Researcher: The target is a barstar family protein from Acinetobacter.

Target sequence: MNESNKLPEQILTIDGARINDIAGFYAEINRVFMSQEDWQLGISLDALDDMLYGGYGAAQGNAPVRLRWLNAEHSRSRLDIAATHAHYLEKLSRPDTFSYQHWLGKFHALEVGQGPTYFEQICQVIAGHPRFTLELA

Starting minibinder sequence: VITVVQYSYIESEKSINAVFLFRADDGTKVLVILNQPDSDEPFEIEVVPINAELDEDEIEEFRAAGEEELEELL

The predicted pose of the binder on its target:
């Protein structure tokens, strides 16, 4: 009996114990997804979102992907409110590059409990791609 | 008493940009943003209250705190 009509689920695993800050998250993403490419993904949620469409890297193509995030609670604690504050403060210190009003608004929302942490933003980006199933372990 | 919770300081060849997040004893949080767009320019300083309204004296207190913190980094 031939089952060639179904795309098998691909499993990719990132190790949250290796993720101690925002740059560390992208280092782990590059290690797992981009090892066969001759370039590295930039450090941004837009770059992550672009990669998840499947045009390059280990997840290229149309197969469903189960993304296992091992030790996710460690990553959550390192990409928490404090890390997100630091991220926004850095953006506000680069007014020539980044929209002042946009990033100030994000900072304010986070401070009053209305905005997502960076960990939550990563999860939201992944959730925007139905091809991916995020497994927090 | 006002303490620095977090800050960012970026210096380039021509500009200095700093942001300080302050917290007062009563839980008031304020950003002080200090930008020097060119080495020949004065610092432009903005006091941005986050979770409370500030009167004029409080604004000056945070502005001075931001200037003091920036001077320690220069």
């Amino acid at each position: 009996m031939n089952e060639s009509n179904k795309l098998p689920e691909q499993i990719l695993t990132i190790d949250g114990a290796r993720i101690n800050d925002i740059a560390g998250f992208y280092a782990e993403i590059n290690r797992v997804f981009m090892s066969q490419e001759d370039w590295q993904l930039g450090i941004s949620l837009d770059a992550l979102d672009d990669m998840l469409y499947g045009g390059y890297g280990a997840a290229q193509g149309n197969a469903p992907v189960r993304l296992r995030w091992l030790n996710a609670e460690h990553s959550r604690s390192r990409l928490d409110i404090a890390a997100t504050h630091a991220h926004y403060l850095e953006k506000l210190s680069r007014p020539d590059t980044f929209s002042y009003q946009h990033w100030l608004g994000k900072f304010h929302a986070l401070e009053v409990g209305q905005g997502p942490t960076y960990f939550e933003q990563i999860c939201q980006v992944i959730a925007g791609h139905p091809r991916f199933t995020l497994e927090l372990a | 008493v006002i303490t620095v919770v977090q800050y960012s300081y970026i210096e380039s060849e021509k500009s200095i940009n700093a942001v300080f997040l302050f917290r007062a004893d009563d839980g008031t949080k304020v950003l002080v943003i200090l930008n020097q767009p060119d080495s020949d320019e004065p610092f432009e300083i903005e006091v941005v209250p986050i979770n409370a309204e500030l009167d004029e004296d409080e604004i000056e207190e945070f502005r001075a705190a931001g200037e003091e913190e920036l001077e320690e980094l220069l």

Modeller: All the structures and binding effects discussed here are predicted by computation, and none is measured.

Researcher: The first trial makes Q6W+I10R in the binder's first strand. How does it fare?

Modeller: The pair is disfavored by the calculation, so the starting design remains the parent. Binder Q6 hydrogen bonds to the backbone of target A82, and I10 rests against target S93 and R94. The variant cannot be placed reliably, so its contacts are unknown. A bulky tryptophan may forfeit the glutamine's bond, or a long, charged arginine may fit poorly, but their effects cannot be separated.

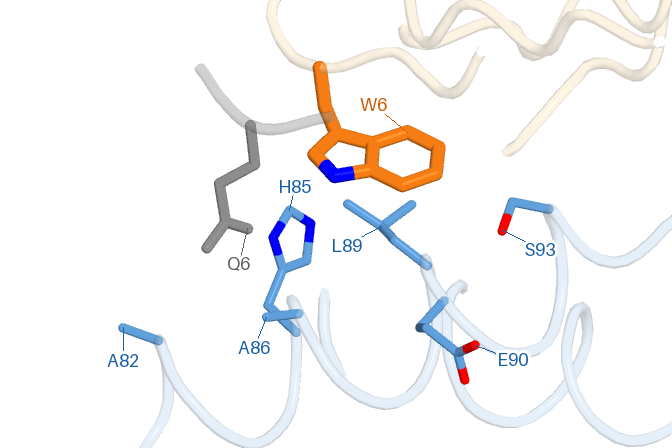
Q6W is shown near target A82, A86 and L89, with the old side chain gray, the new one orange and target residues blue. Dashes in these pictures mark polar contacts in a single prediction; some don't hold up in repeat predictions, and the text doesn't count them.

Researcher: What about L21Y, in the second strand?

Modeller: It scores above the parent and is carried forward. Binder L21 lies against target F107. Tyrosine keeps that contact and adds a hydrogen bond to target E111. The likely advantage is that its ring preserves the nonpolar packing while its hydroxyl reaches a carboxylate, something leucine cannot offer.

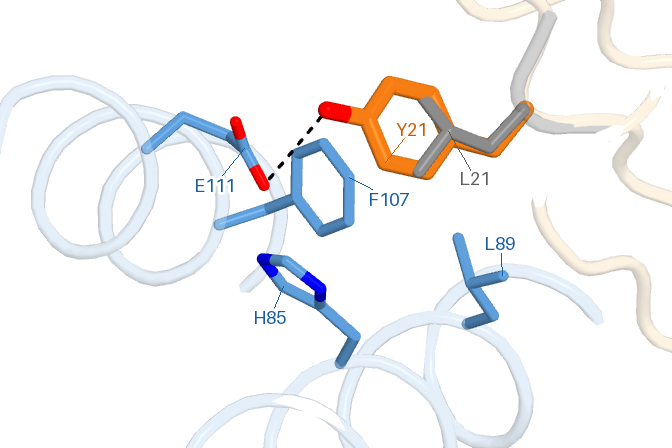
L21Y is shown with target H85, L89, F107 and E111.

Researcher: Next is Y7L+I33Q, in the first and third strands.

Modeller: This is expected to hurt badly, and the parent stays. Binder Y7 only grazes target L89, whereas I33 sits against target Y100. No dependable binding arrangement emerges for the variant. Putting a polar amide where a hydrocarbon meets an aromatic ring is a plausible cost, although losing Y7 could also disturb the binder's own fold.

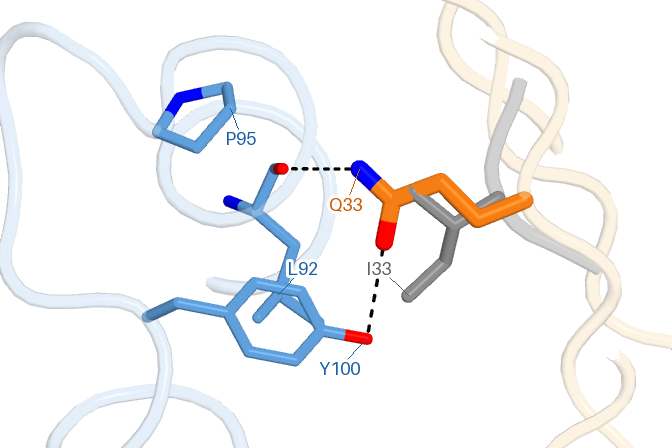
I33Q appears beside target L92, P95 and Y100.

Researcher: What happens with V19W+Y21N, both in the second strand?

Modeller: The variant scores far below the parent and is dropped. Binder V19 nestles against target L92 and S93, while Y21 engages target F107 and E111. The new complex is too uncertain to read contacts from. Tryptophan may crowd the space that valine fills, and asparagine is probably too short to do the tyrosine's job.

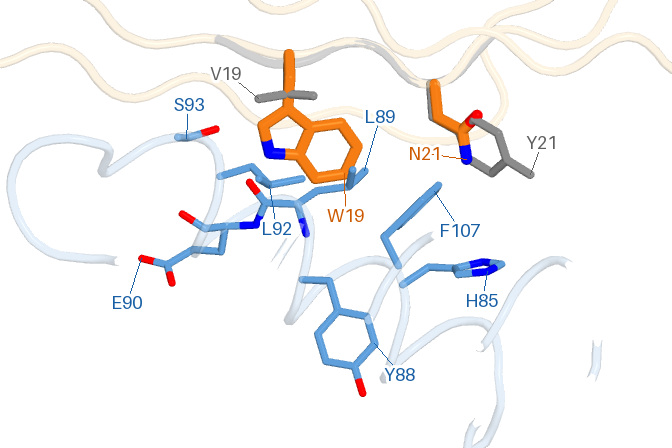
V19W+Y21N is overlaid on the parent's pose, near target L89, L92, S93 and F107.

Researcher: And A18G+L31A, in the second and third strands?

Modeller: The calculation strongly disfavors it, so neither replacement is kept. Binder A18 has only a glancing contact with target S93, and L31 leans on target F107. The variant has no trustworthy placement. Alanine would remove much of the nonpolar surface offered to F107, while flexible glycine could loosen the strand. Either or both may be responsible.

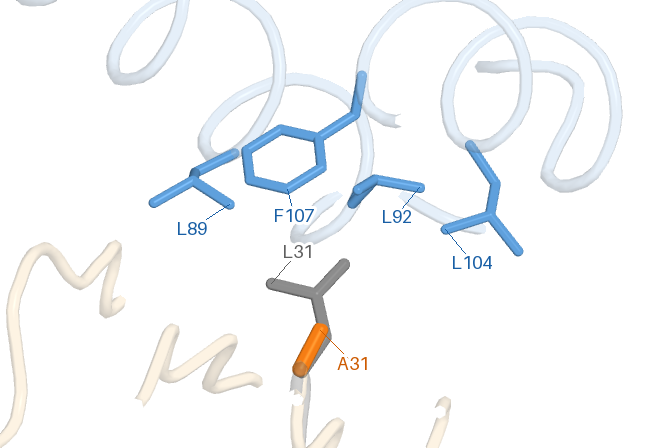
L31A is overlaid on the parent's pose, with target L89, L92, L104 and F107.

Researcher: How does S8A, in the first strand, do by itself?

Modeller: It is predicted to be very harmful, and the parent keeps its serine. Binder S8 touches target L89 and hydrogen bonds to target S93. Alanine retains the L89 contact but has no hydroxyl to make the bond. That suggests this parent depends heavily on a polar link to S93.

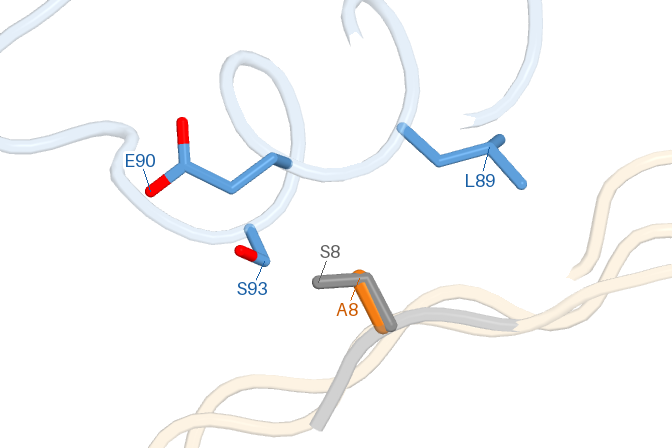
S8A is shown next to target L89, E90 and S93.

Researcher: What does N17M+K29L do, in the second and third strands?

Modeller: It scores far below the parent, which stands. Binder N17 lies against target S93 and P95, and K29 touches target E111 and forms a salt bridge with it. Leucine cannot supply that charge pairing, and methionine may suit the asparagine's site poorly. These remain inferences, since the variant's position on the target is unresolved.

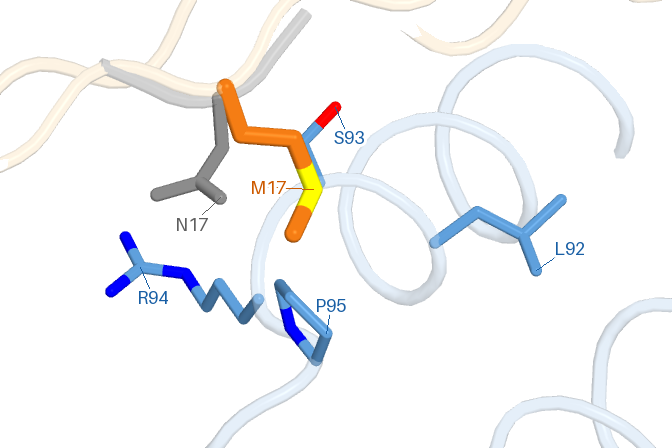
N17M is superimposed on the parent's pose, beside target L92, S93, R94 and P95.

Researcher: In the same two strands, how about V19I+L31M?

Modeller: Together they are expected to hurt a great deal, and both are discarded. In the parent, V19 meets target L92 and S93, and L31 meets target F107; the variant yields no reliable complex. Both replacements stay hydrophobic, so shape may be the issue, whether isoleucine's extra carbon or methionine's longer, more flexible chain.

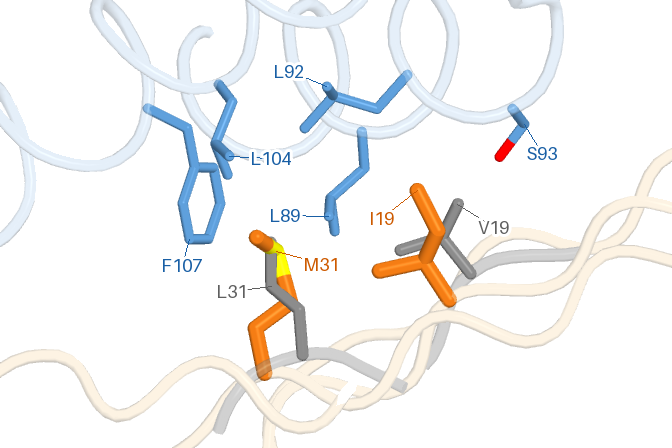
V19I+L31M is shown among target L89, L92, S93, L104 and F107.

Researcher: Next comes L31I+E46D, in the third and fourth strands.

Modeller: The pair is predicted to be harmless but no improvement, so the parent is unchanged. Isoleucine at binder position 31 still contacts target F107. Binder E46 only brushes target Y100 in this parent, and the shorter aspartate makes no lasting contact. Binder Y21 also picks up target L89. The main packing seems preserved, with little to lose at position 46.

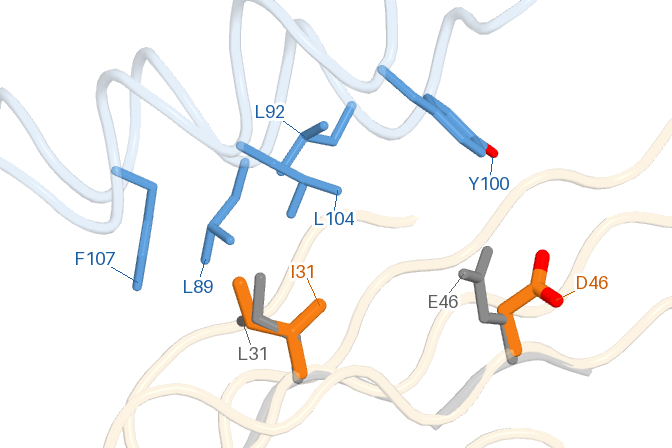
L31I+E46D is shown with target L89, Y100, L104 and F107.

Researcher: What if E46D is paired with the first-strand replacement S8T?

Modeller: S8T+E46D is heavily disfavored and is not retained. The parent's S8 contacts target L89 and bonds to target S93, while E46 skims target Y100. The variant cannot be positioned with confidence. Because the previous pair tolerates E46D, suspicion falls on threonine, whose added methyl could crowd the site or misdirect the hydroxyl. Still, this trial does not isolate it.

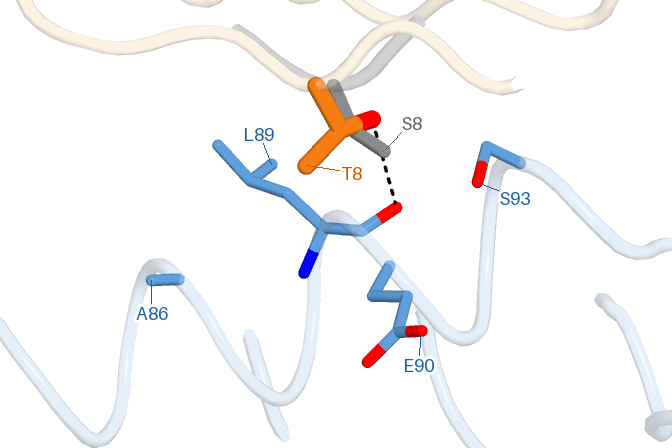
S8T appears near target A86, L89, E90 and S93.

Researcher: How does I33F+I50L fare, in the third strand and a loop?

Modeller: It is strongly favored by the calculation and becomes the parent. Binder F33 keeps the isoleucine's contact with target Y100 and also reaches target L92. Binder L50 retains the packing against target F107 and the backbone hydrogen bond with target H108, while trading contact with E111 for packing against H108. Meanwhile, binder V19 shifts from target L92 and S93 to L89. The larger ring may fill a hydrophobic patch better, and leucine may seat the loop better, but the credit belongs to the pair.

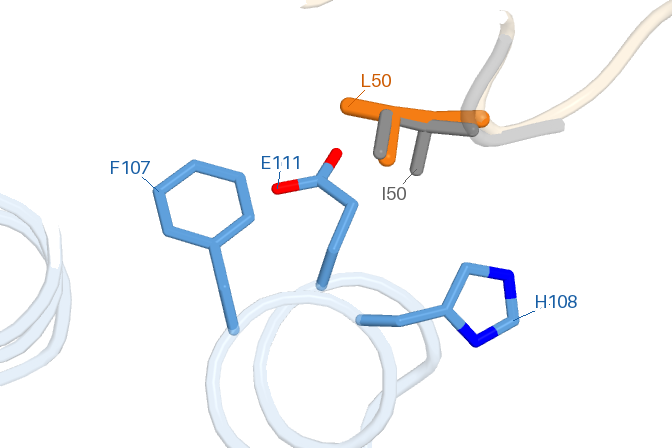
I50L is shown alongside target F107, H108 and E111.

Researcher: And I10T+F22L, in the first and second strands?

Modeller: This pair is expected to help, and both replacements pass into the parent. Like the isoleucine before it, binder T10 rests on target S93 and R94, but it also hydrogen bonds to the side chain and backbone of S93. Binder V19 regains target L92 and S93. Position 22 has no persistent target contact with either residue. The threonine's hydroxyl is an appealing explanation, though an indirect effect of F22L cannot be excluded.

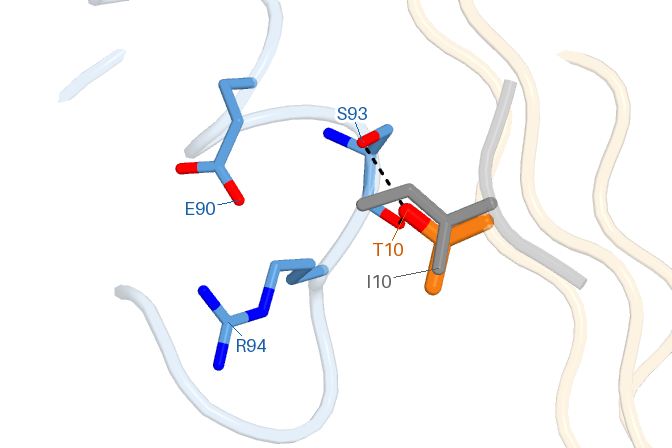
I10T is shown beside target E90, S93 and R94.

Researcher: What about L31I+F33Y, both in the third strand?

Modeller: It scores far below the parent and is set aside. Binder I31 still touches target F107, and Y21 gains target L89. However, Y33 keeps only target Y100, losing the phenylalanine's contact with target L92. Since L31I is tolerated in an earlier pair, the tyrosine is the likelier cause, perhaps because its hydroxyl displaces the ring from a nonpolar spot. The parent differs now, so that is tentative.

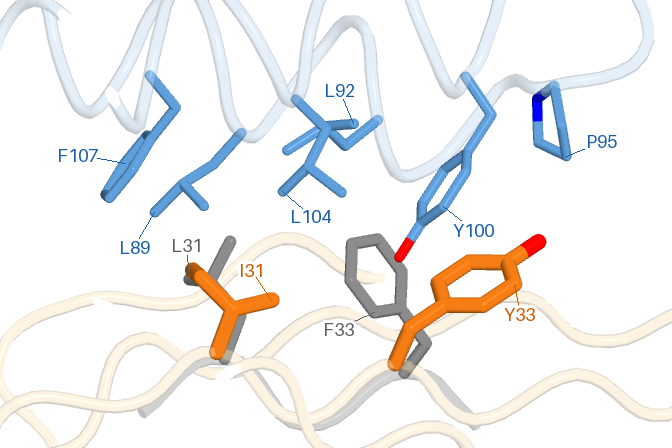
L31I+F33Y appears with target L92, P95, Y100 and F107.

Researcher: What does the loop replacement P37R do?

Modeller: It scores about level with the parent, which keeps its proline. Neither residue holds a stable contact with the target, so the added positive charge appears to have no partner there.

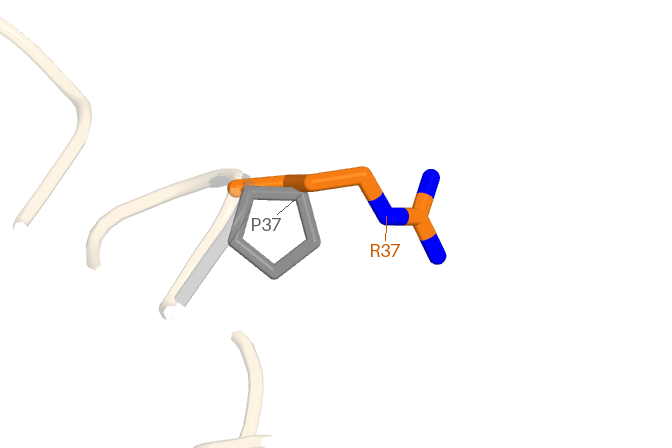
P37R is shown with no target residue close enough to draw.

Researcher: How about S8A+S12E, in the first strand and a loop?

Modeller: The combination is predicted to be roughly neutral and is not adopted. Binder A8 again keeps target L89 and loses the bond to target S93. Binder S12 has no regular target contact, while E12 comes near the like charge of target D96, hardly an obvious compensation. Yet S8A alone is very costly in the earlier parent. Perhaps T10, now bonded to S93, makes the serine dispensable, although the other intervening replacements or S12E could contribute.

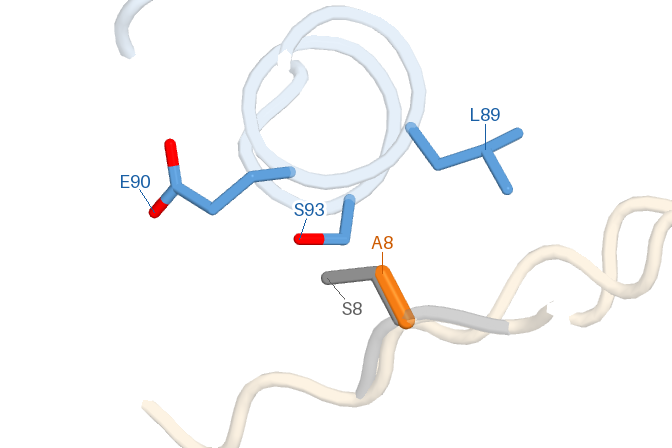
S8A is shown with target L89, E90 and S93.

Researcher: And L34F+Q36R, in the third strand?

Modeller: The calculation neither favors nor disfavors it, so the parent stays. Neither binder position engages the target consistently, before or after. Binder V19 loses its contact with target S93, with no evident net cost.

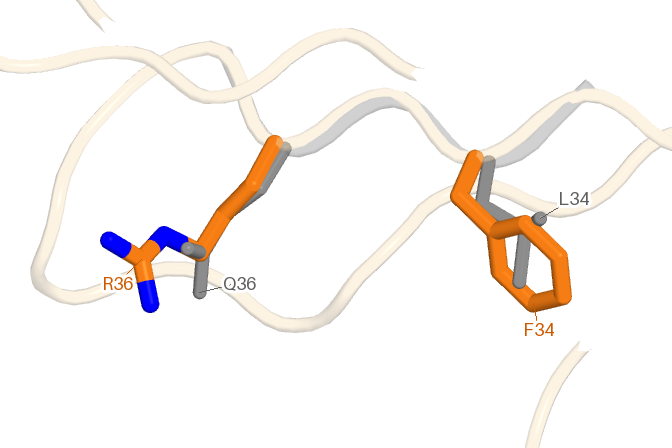
L34F+Q36R is shown with no target residue near enough to include.

Researcher: Which design is best overall?

Modeller: The one carrying I10T+L21Y+F22L+I33F+I50L. It scores far above the starting design, and its interface is predicted with confidence.

Final sequence: VITVVQYSYTESEKSINAVFYLRADDGTKVLVFLNQPDSDEPFEIEVVPLNAELDEDEIEEFRAAGEEELEELL

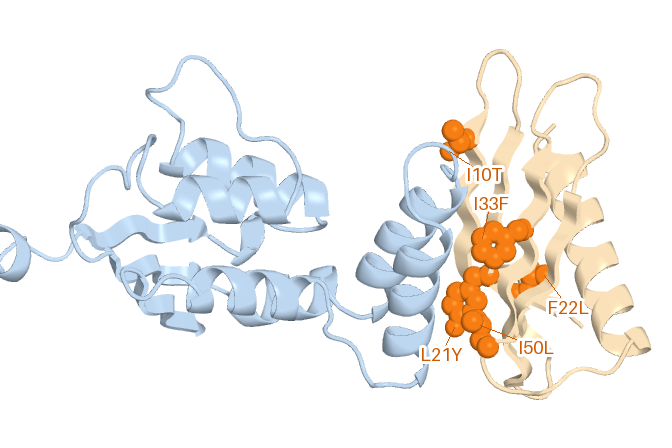
The whole final complex has the target in pale blue and the binder in pale orange, with side chains that differ from the start as orange spheres.

Researcher: What does this target want from a binder?

Modeller: The predictions favor a sheet that lays hydrophobic side chains against the target's helical surface, with polar partners around them. On the binder, that means a compact valine at 19 for target L89, L92 and S93, phenylalanine at 33 for target L92 and Y100, and leucines at 31 and 50 for target F107, with 50 also making a backbone hydrogen bond to target H108. Tyrosine at 21, joining ring packing on F107 to a bond with target E111, is the only gain traced to a single replacement.

They also favor a small hydroxyl-bearing residue bonded to target S93. Binder S8 and T10 both serve, and S8 may matter less once T10 is present. Binder Q6 bonds to the backbone of target A82, N17 lies against target S93 and P95, K29 pairs with target E111, and E46 bonds to target Y100, though none of these is tested alone.

The calculation disfavors removing the hydroxyl at binder position 8 when nothing else bonds to S93. With less certainty, because the replacements come in pairs, it argues against extra bulk at 6, 8 or 19, short side chains at 21 or 31, polar groups at 33, and losing the charge at 29. The replacements tried at 34, 36 and 37, outside the contact surface, bring no predicted benefit.